Substitutions in an antibody Fv designed against a Dendrobium small ubiquitin-related modifier

The site on this small ubiquitin-related modifier (SUMO) posed a mixed chemical problem. Hydrophobic side chains and backbone hydrogen-bonding groups on the strands lay beside a helix carrying charges of both signs, so a binder had to cover nonpolar surface while accommodating the polar groups around it. All structures and effects on binding reported here came from computation rather than experiment.

Target sequence: MSGTNAGEEKKQDQGGTHINLKVKGQDGNELFFRIKRNTQLKKLINAYCERQSIGSDSIAFLFDGRRIGGEQTPHELEMEDGDEIDAMLHQIGG

Starting design: VH: QVQLLESGAVLARPGTSVKISCKASGFTITDSVFHWVKQRPGQGLEWIGGNHQKYEVEMYDPKFQGRVTITADTSTSTVFMELSSLRSEDTAVYYCAREEPKNLDYWGQGTLVTVSS VL: DIQMTQSPSSLSASVGDRVTITCKASQDVSKKLSWYQQKPEKAPKSLIYYASRLADGVPSRFSGSGSGTDYTLTISSLQPEDFATYYCLQLRHSPWTFGGGTKVEIK

Co-folded model of the target and the binder:
């Protein structure tokens, strides 16, 4: 007999509206962000870039090895809690 | 002048929650970044997390993730920290601080939270 | 987590002495390092940020230096009001971590 808690909807799960993401730079630095799953990733990108004092046009962000854009959301990319984003400098140099 | 005024001391029981406020004056909090810092009696400083109002993101030390929520109410110029599932090691003074980039330039006076069984 | 090793943990000095406090990071923090002063039962006060920039209203006898993993706070001529505990903070790698503190006592 299957339990009633299988397939329960997530109406009380406030953690389902937010996701924790780790952004990791090439030098091994890490920043941990919590954002809504339906928020455009440009907000996270802008927060990261401001904290690192780096222009957003000089850095690329990758999820599962694929470049992500600012208009995408964690929901659209099927990100899960604790997922990692790699931040990589373009080879623009100083 | 910039001032951060925290709420009064709290006596709490284990397993409950506490919500501490930090009222800002002398500047606009909508573009500001705020942080919370813990200091246990006789011990050093420990960063808990922060709230980036401008970008609508939060940052937390993983040790506090799941138990802490940092929010802001711009209409009252107040930042909050809520800490749940309290335990005895949560007895500490909790400071709010404003960040100018790479500097915690203004601090609240601290809020003592005492967790006793 | 980045370990911030602050040395010494305490010291005793006389008014007028030159005091040097060091902070060593377990990884490069790229000058994203700040220094704070805390007097007993008071909130911390900003002294130095970005390794070497003096915060507003801080006397010029305070200075900061360093790069990479090694950072120093110097008080060129210790005054009676400098009796306090000093902390470094790295702001490069999440979570942000403080040094363990250096208590400066007047001899």
């Amino acid at each position: 007999m299957s339990g009633t808690n299988a397939g329960e909807e997530k109406k009380q799960d406030q953690g389902g509206t937010h996701i924790n993401l780790k952004v990791k730079g090439q030098d091994g630095n890490e920043l941990f962000f919590r954002i809504k799953r339906n928020t455009q990733l440009k907000k996270l990108i802008n927060a990261y870039c401001e904290r690192q004092s780096i222009g957003s046009d000089s850095i690329a962000f990758l999820f599962d090895g694929r470049r992500i854009g600012g208009e995408q959301t964690p929901h659209e990319l099927e990100m899960e809690d604790g997922d990692e984003i790699d931040a990589m400098l373009h080879q623009i140099g100083g | 002048q910039v001032q951060l005024l925290e709420s009064g001391a709290v006596l709490a029981r284990p397993g409950t929650s506490v919500k501490i406020s930090c009222k800002a004056s002398g500047f606009t909090i909508t573009d500001s970044v705020f942080h919370w810092v813990k200091q246990r009696p006789g011990q050093g400083l420990e960063w808990i997390g922060g709230n980036h109002q401008k970008y609508e993101v939060e940052m937390y030390d993983p040790k506090f993730q799941g138990r802490v929520t940092i929010t802001a109410d711009t209409s009252t110029s107040t930042v909050f920290m809520e800490l749940s599932s309290l335990r005895s090691e949560d007895t500490a003074v909790y400071y709010c601080a404003r960040e100018e980039p790479k500097n915690l330039d203004y601090w609240g006076q601290g809020t003592l939270v005492t967790v006793s069984s | 987590d980045i370990q911030m090793t602050q040395s010494p943990s305490s010291l005793s000095a006389s008014v007028g002495d030159r005091v040097t406090i060091t902070c060593k990071a377990s990884q490069d923090v790229s000058k994203k390092l700040s220094w704070y002063q805390q007097k007993p039962e008071k909130a911390p006060k900003s002294l130095i940020y970005y390794a070497s920039r003096l915060a507003d209203g801080v006397p010029s006898r305070f200075s900061g230096s360093g790069s990479g993993t090694d950072y120093t706070l110097t008080i060129s001529s210790l005054q009676p009001e400098d009796f306090a505990t000093y902390y470094c903070l790295q702001l490069r790698h999440s979570p942000w971590t403080f040094g363990g503190g250096t208590k400066v006592e007047i001899k």

Binder residues carry the prefix H: (heavy chain) or L: (light chain), and target residues carry none. Numbering is sequential along each chain and follows no antibody scheme. Each mutant was made from, and compared with, the running best, initially the starting design.

(1) H:E58T replaced a CDR-H2 glutamate that held the strand residue R34 through both a salt bridge and a backbone-to-backbone hydrogen bond. Grafting it onto the running best greatly loosened the predicted grip on the target, and it was dropped. The mutant could not be placed reliably, so its contacts were unknown. Loss of the charge pairing was a plausible cause, since threonine is short and neutral.

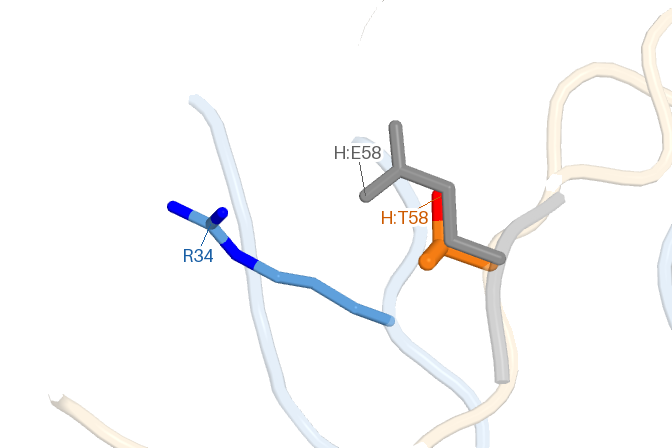
H:E58T beside target R34, with the old side chain in gray, the new one in orange and the target in blue. Only one of the repeated predictions is pictured each time, with dashes for its possible hydrogen bonds; only those that persist from model to model count as bonds in the text.

(2) H:Y55E, also in CDR-H2, removed a tyrosine that lay against the helix at N46, A47 and E50 and hydrogen-bonded to E50. Following this substitution, the target was predicted to be bound less well, and the tyrosine stayed. No dependable binding geometry emerged. In this background, exchanging a partner of E50 for a like charge may have been costly.

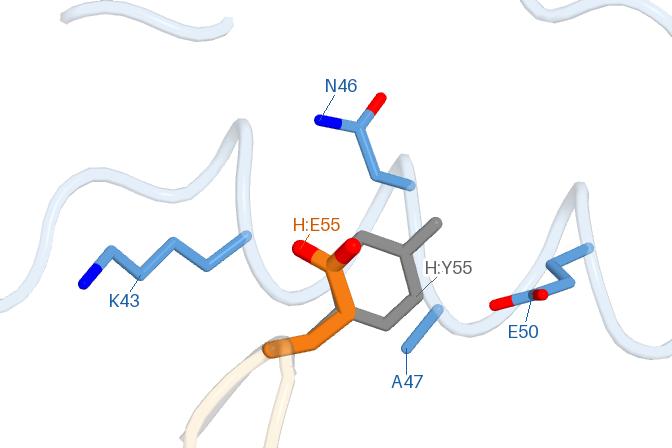
H:Y55E laid onto the earlier design's pose, with target K43, N46, A47 and E50.

(3) L:S94A was tried in CDR-L3, where the serine contacted L31 and F32 and shared a backbone hydrogen bond with E30. Modelled binding rose, and the mutant became the running best. The Fv shifted on the target: L:A94 packed against L31 and R51, and its backbone hydrogen-bonded to N29 and Q52. H:W47 reached L31 and H:Y60 paired backbone to backbone with F32, while the contacts of H:Y55 with E50, H:Y60 with R34 and H:K102 with the R51 backbone were lost. A methyl group probably suited L31 better than a hydroxyl did, although the gain may have belonged to the whole rearrangement.

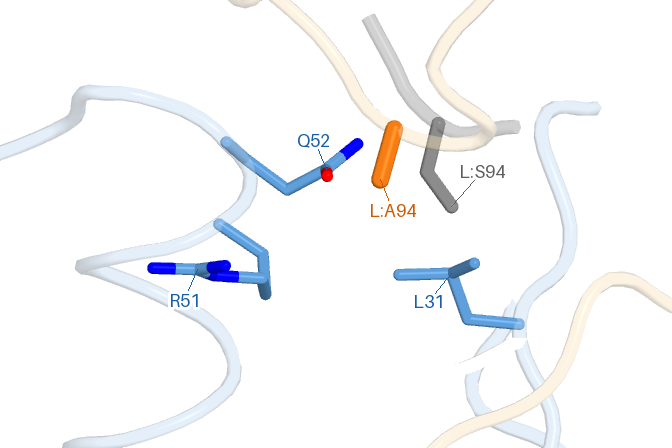
L:S94A with target L31, R51 and Q52, the old binder laid onto the new pose.

(4) H:K54R exchanged a CDR-H2 lysine that only grazed K43. It seemed inconsequential for predicted binding and was not kept. The arginine remained just as marginal to K43, as might be expected when one long cation replaces another at the rim.

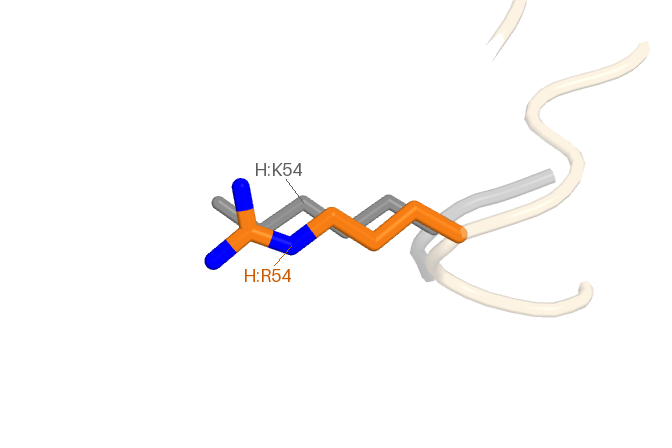
H:K54R, with no target residue near enough to be drawn.

(5) H:E99G deleted the CDR-H3 side chain that formed a salt bridge with the helix residue R51. Adding it to the running best sharply weakened the computed hold on the target, so the glutamate was retained. Glycine made no stable target contact, and H:W47 left L31. The likely cost was an arginine deprived of its countercharge, perhaps compounded by a more flexible loop.

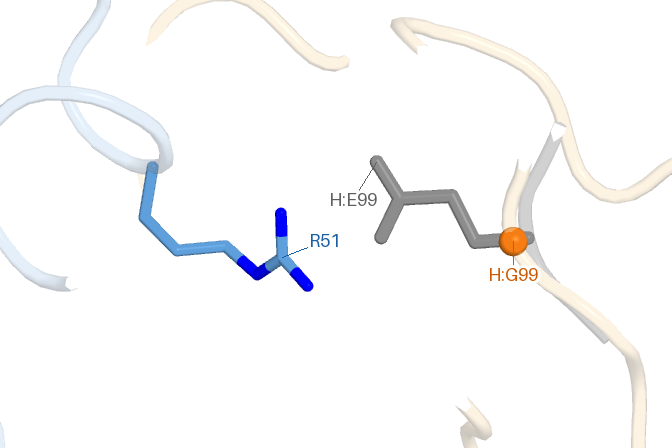
H:E99G and target R51.

(6) H:E58V altered the glutamate paired with R34 through both charge and backbone. After this substitution, the target was expected to be bound less well than by the running best, which stood. Valine preserved the backbone hydrogen bond, but the salt bridge vanished, as did a contact between framework H:T69 and R34. Backbone pairing alone apparently did not suffice.

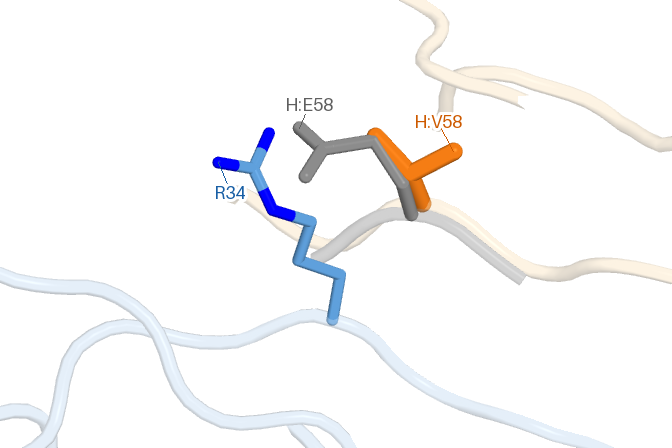
H:E58V and target R34.

(7) L:P95G was tested at a CDR-L3 proline resting on L31. Binding held steady in the model, and the proline was kept. Glycine had no persistent target contact, but H:M59 picked up L31, H:W47 met R51 and H:Y60 moved its packing from F32 to R34. The H:T69 contact with R34 and the H:E99 salt bridge with R51 were lost. The repacking may have offset these losses, though the contacts did not establish why losing that bridge cost so little here.

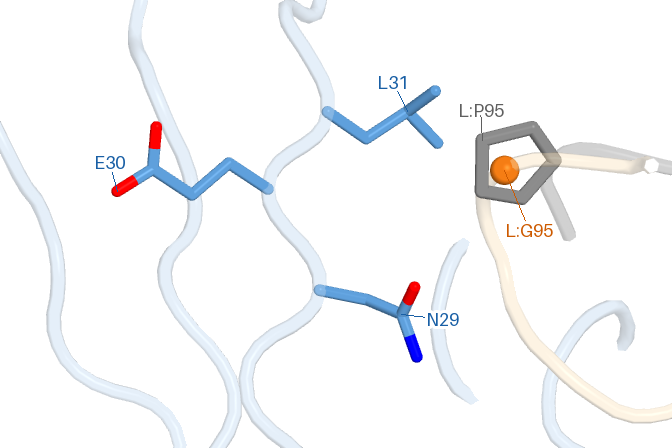
L:P95G with target N29, E30 and L31.

(8) H:E58Y put an aromatic ring in place of the carboxylate that engaged R34. It appeared unfavorable to predicted binding and was discarded. Tyrosine kept the backbone bond and packed on R34, H:Y60 hydrogen-bonded to R34, and H:V57 reached K43 and A47. However, the salt bridges to R34 and from H:E56 to K43 were both gone, along with the H:T69 contact. As with threonine and valine, a neutral side chain seemed a poor replacement for the acid.

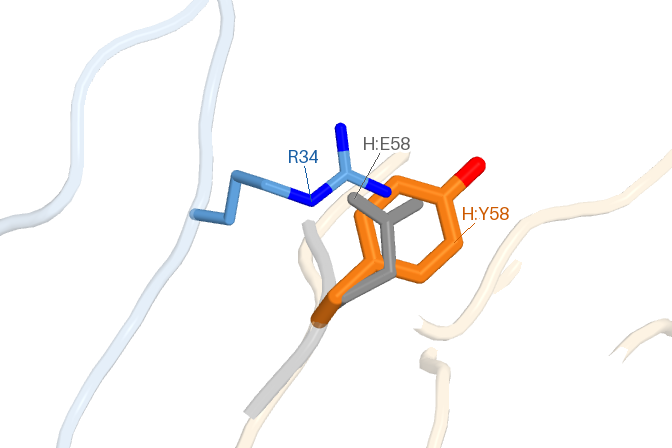
H:E58Y and target R34.

(9) L:R92G removed a CDR-L3 arginine that had paired with D27 in the starting design but now made only a backbone hydrogen bond to the loop residue S53. Grafting it onto the running best improved the predicted grip, and it was carried forward. Glycine kept the backbone bond, and L:K32 took over from H:K102 as a hydrogen-bond partner of S53, while H:W47 lost L31. Shedding a bulky side chain with no target partner may have let the light chain settle against this loop.

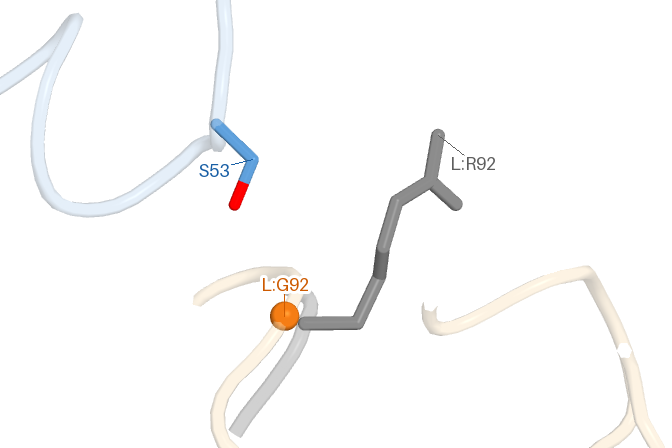
L:R92G and target S53.

(10) H:E99F replaced the acidic partner of R51 with a large nonpolar residue. Following this substitution, the target was predicted to be bound far more weakly, and the running best was unchanged. The complex could not be modelled with confidence. Because both removing the side chain and enlarging it were so costly, the missing carboxylate was the simplest shared explanation.

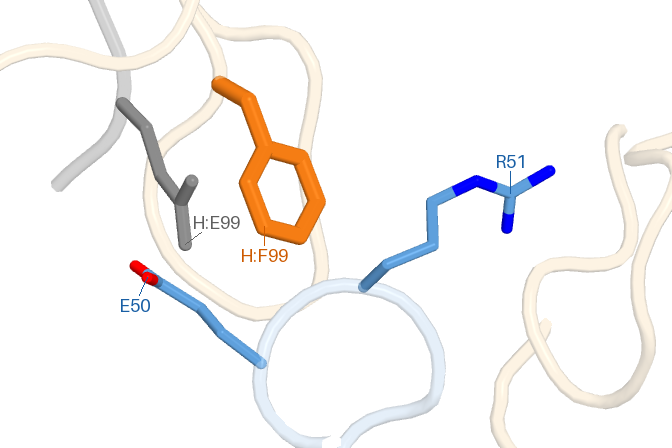
H:E99F with target E50 and R51.

(11) H:M59W was tried at a CDR-H2 methionine nestled among L31, F33 and R51. Computed binding dropped steeply, so methionine stayed. Tryptophan touched the same residues and H:W47 regained L31, but H:V57 lost F33, L:W96 lost R51 and L:K32 lost its hydrogen bond to S53. The rigid indole probably displaced its neighbors from a space that a slender, flexible chain had fitted.

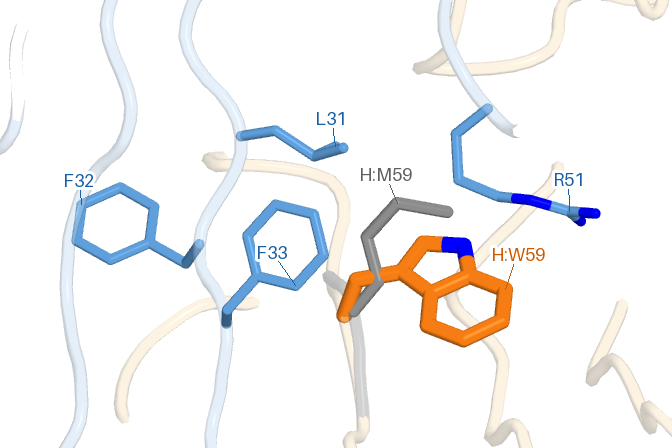
H:M59W with target L31, F32, F33 and R51.

(12) L:Q27K changed a CDR-L1 glutamine that had no lasting contact with the target. It seemed to make little difference to modelled binding and was not adopted. The lysine formed a salt bridge with target D27 and H:H52 hydrogen-bonded to R51, while H:E99 came close to the like-charged E50. A peripheral ion pair may have been worth little in water, or the repulsion may have cancelled it.

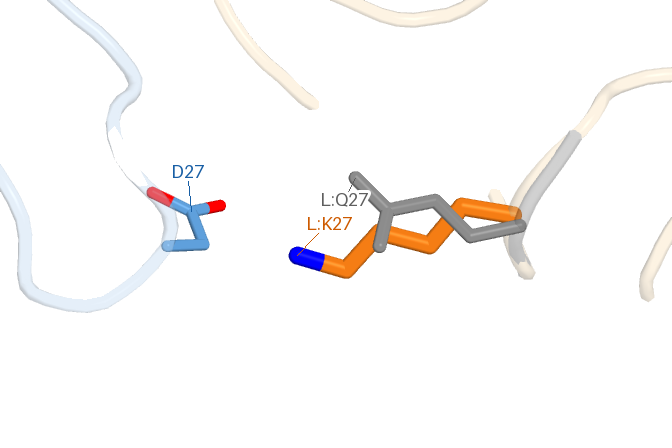
L:Q27K and target D27.

(13) L:W96Y replaced a CDR-L3 tryptophan that leaned on R51. Introducing it tightened the predicted grip on the target, and the mutant became the running best. Tyrosine still packed on R51 and added a hydrogen bond to its backbone. New packing also appeared between H:W47 and L31, H:H52 and E50, and L:H93 and N29. The smaller ring, tipped with a hydroxyl, probably served both the side chain and the main chain of the arginine.

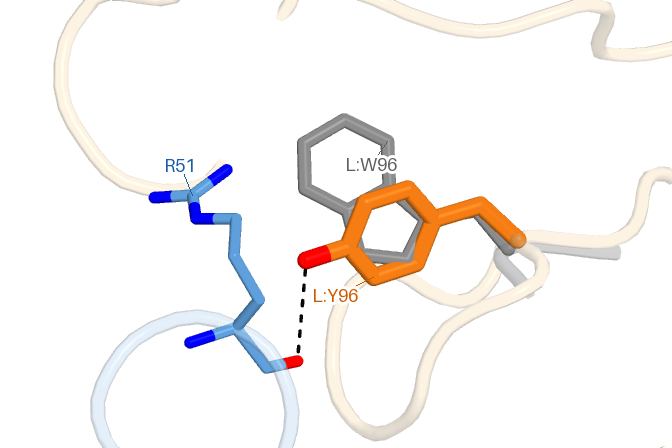
L:W96Y and target R51.

(14) L:H93S shortened a CDR-L3 histidine that touched N29 and Q52. With this substitution, the target was expected to be bound much less well, and it was rejected. Serine kept N29 and hydrogen-bonded to the E30 backbone, but no longer reached Q52. H:Y55 gained a hydrogen bond to E50, and L:K32 lost its bond to S53. The imidazole may have mattered because it spanned the strand and the end of the helix, although the contacts only partly explained so large a loss.

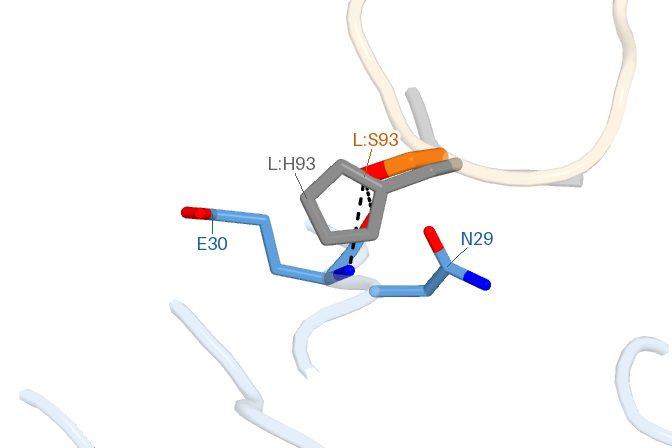
L:H93S with target N29 and E30, the old binder laid onto the new pose.

(15) H:Y55E was tried again, in a background where the tyrosine touched only N46 and A47. Predicted binding stayed about level, and the substitution was not kept. Glutamate packed on K43, N46 and A47, and H:H52 moved its packing from E50 to A47. The contrast with mutant 2 suggested that the tyrosine mattered less once it no longer engaged E50.

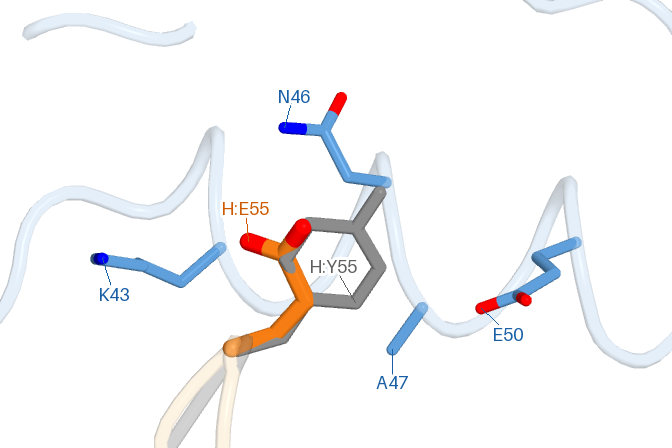
H:Y55E with target K43, N46, A47 and E50.

(16) L:K32Y replaced a CDR-L1 lysine that both touched and hydrogen-bonded to S53. It appeared neutral for computed binding, and the lysine remained. Tyrosine kept the packing without the hydrogen bond, while H:K102 bonded to the E50 backbone and L:A94 paired with the R51 backbone. The lysine's bond was apparently either minor or compensated.

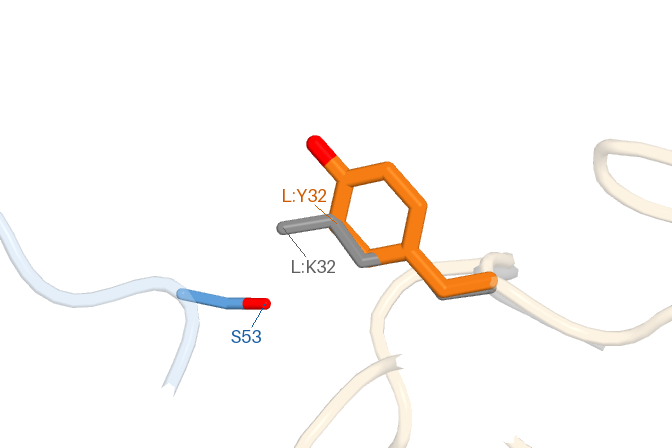
L:K32Y and target S53.

The best design overall carried L:R92G, L:S94A and L:W96Y, all in CDR-L3. It was predicted to bind far better than the starting design, with a confidently modelled interface.

Final design: VH: QVQLLESGAVLARPGTSVKISCKASGFTITDSVFHWVKQRPGQGLEWIGGNHQKYEVEMYDPKFQGRVTITADTSTSTVFMELSSLRSEDTAVYYCAREEPKNLDYWGQGTLVTVSS VL: DIQMTQSPSSLSASVGDRVTITCKASQDVSKKLSWYQQKPEKAPKSLIYYASRLADGVPSRFSGSGSGTDYTLTISSLQPEDFATYYCLQLGHAPYTFGGGTKVEIK

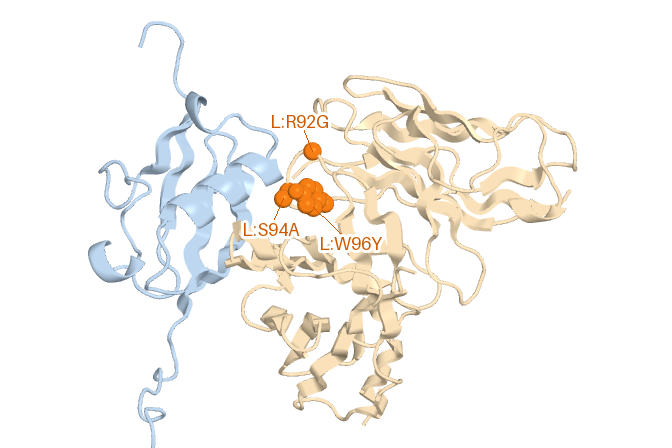
The whole final complex, with the target in pale blue, the binder in pale orange and the side chains that differ from the start as orange spheres.

The predictions favored acidic partners for the target's two interface arginines, H:E58 for R34 and H:E99 for R51, and disfavored every neutral replacement tried. Along the strand, H:E58 and H:Y60 paired with the backbone, while H:V57 and H:M59 covered F33 and its neighbors. Position H:59 favored flexible methionine over bulky tryptophan. In CDR-L3, the preferred residues were glycine at L:92, histidine at L:93 to span N29 and Q52, a small nonpolar side chain at L:94 against L31, and tyrosine at L:96 to pack on and hydrogen-bond to R51. Changes at H:54, L:27, L:32 and L:95 brought little, even with a new salt bridge, and tolerance at H:55 depended on the background. The main things to avoid, by these predictions, were removing either arginine's acidic partner, crowding H:59 and shortening L:H93.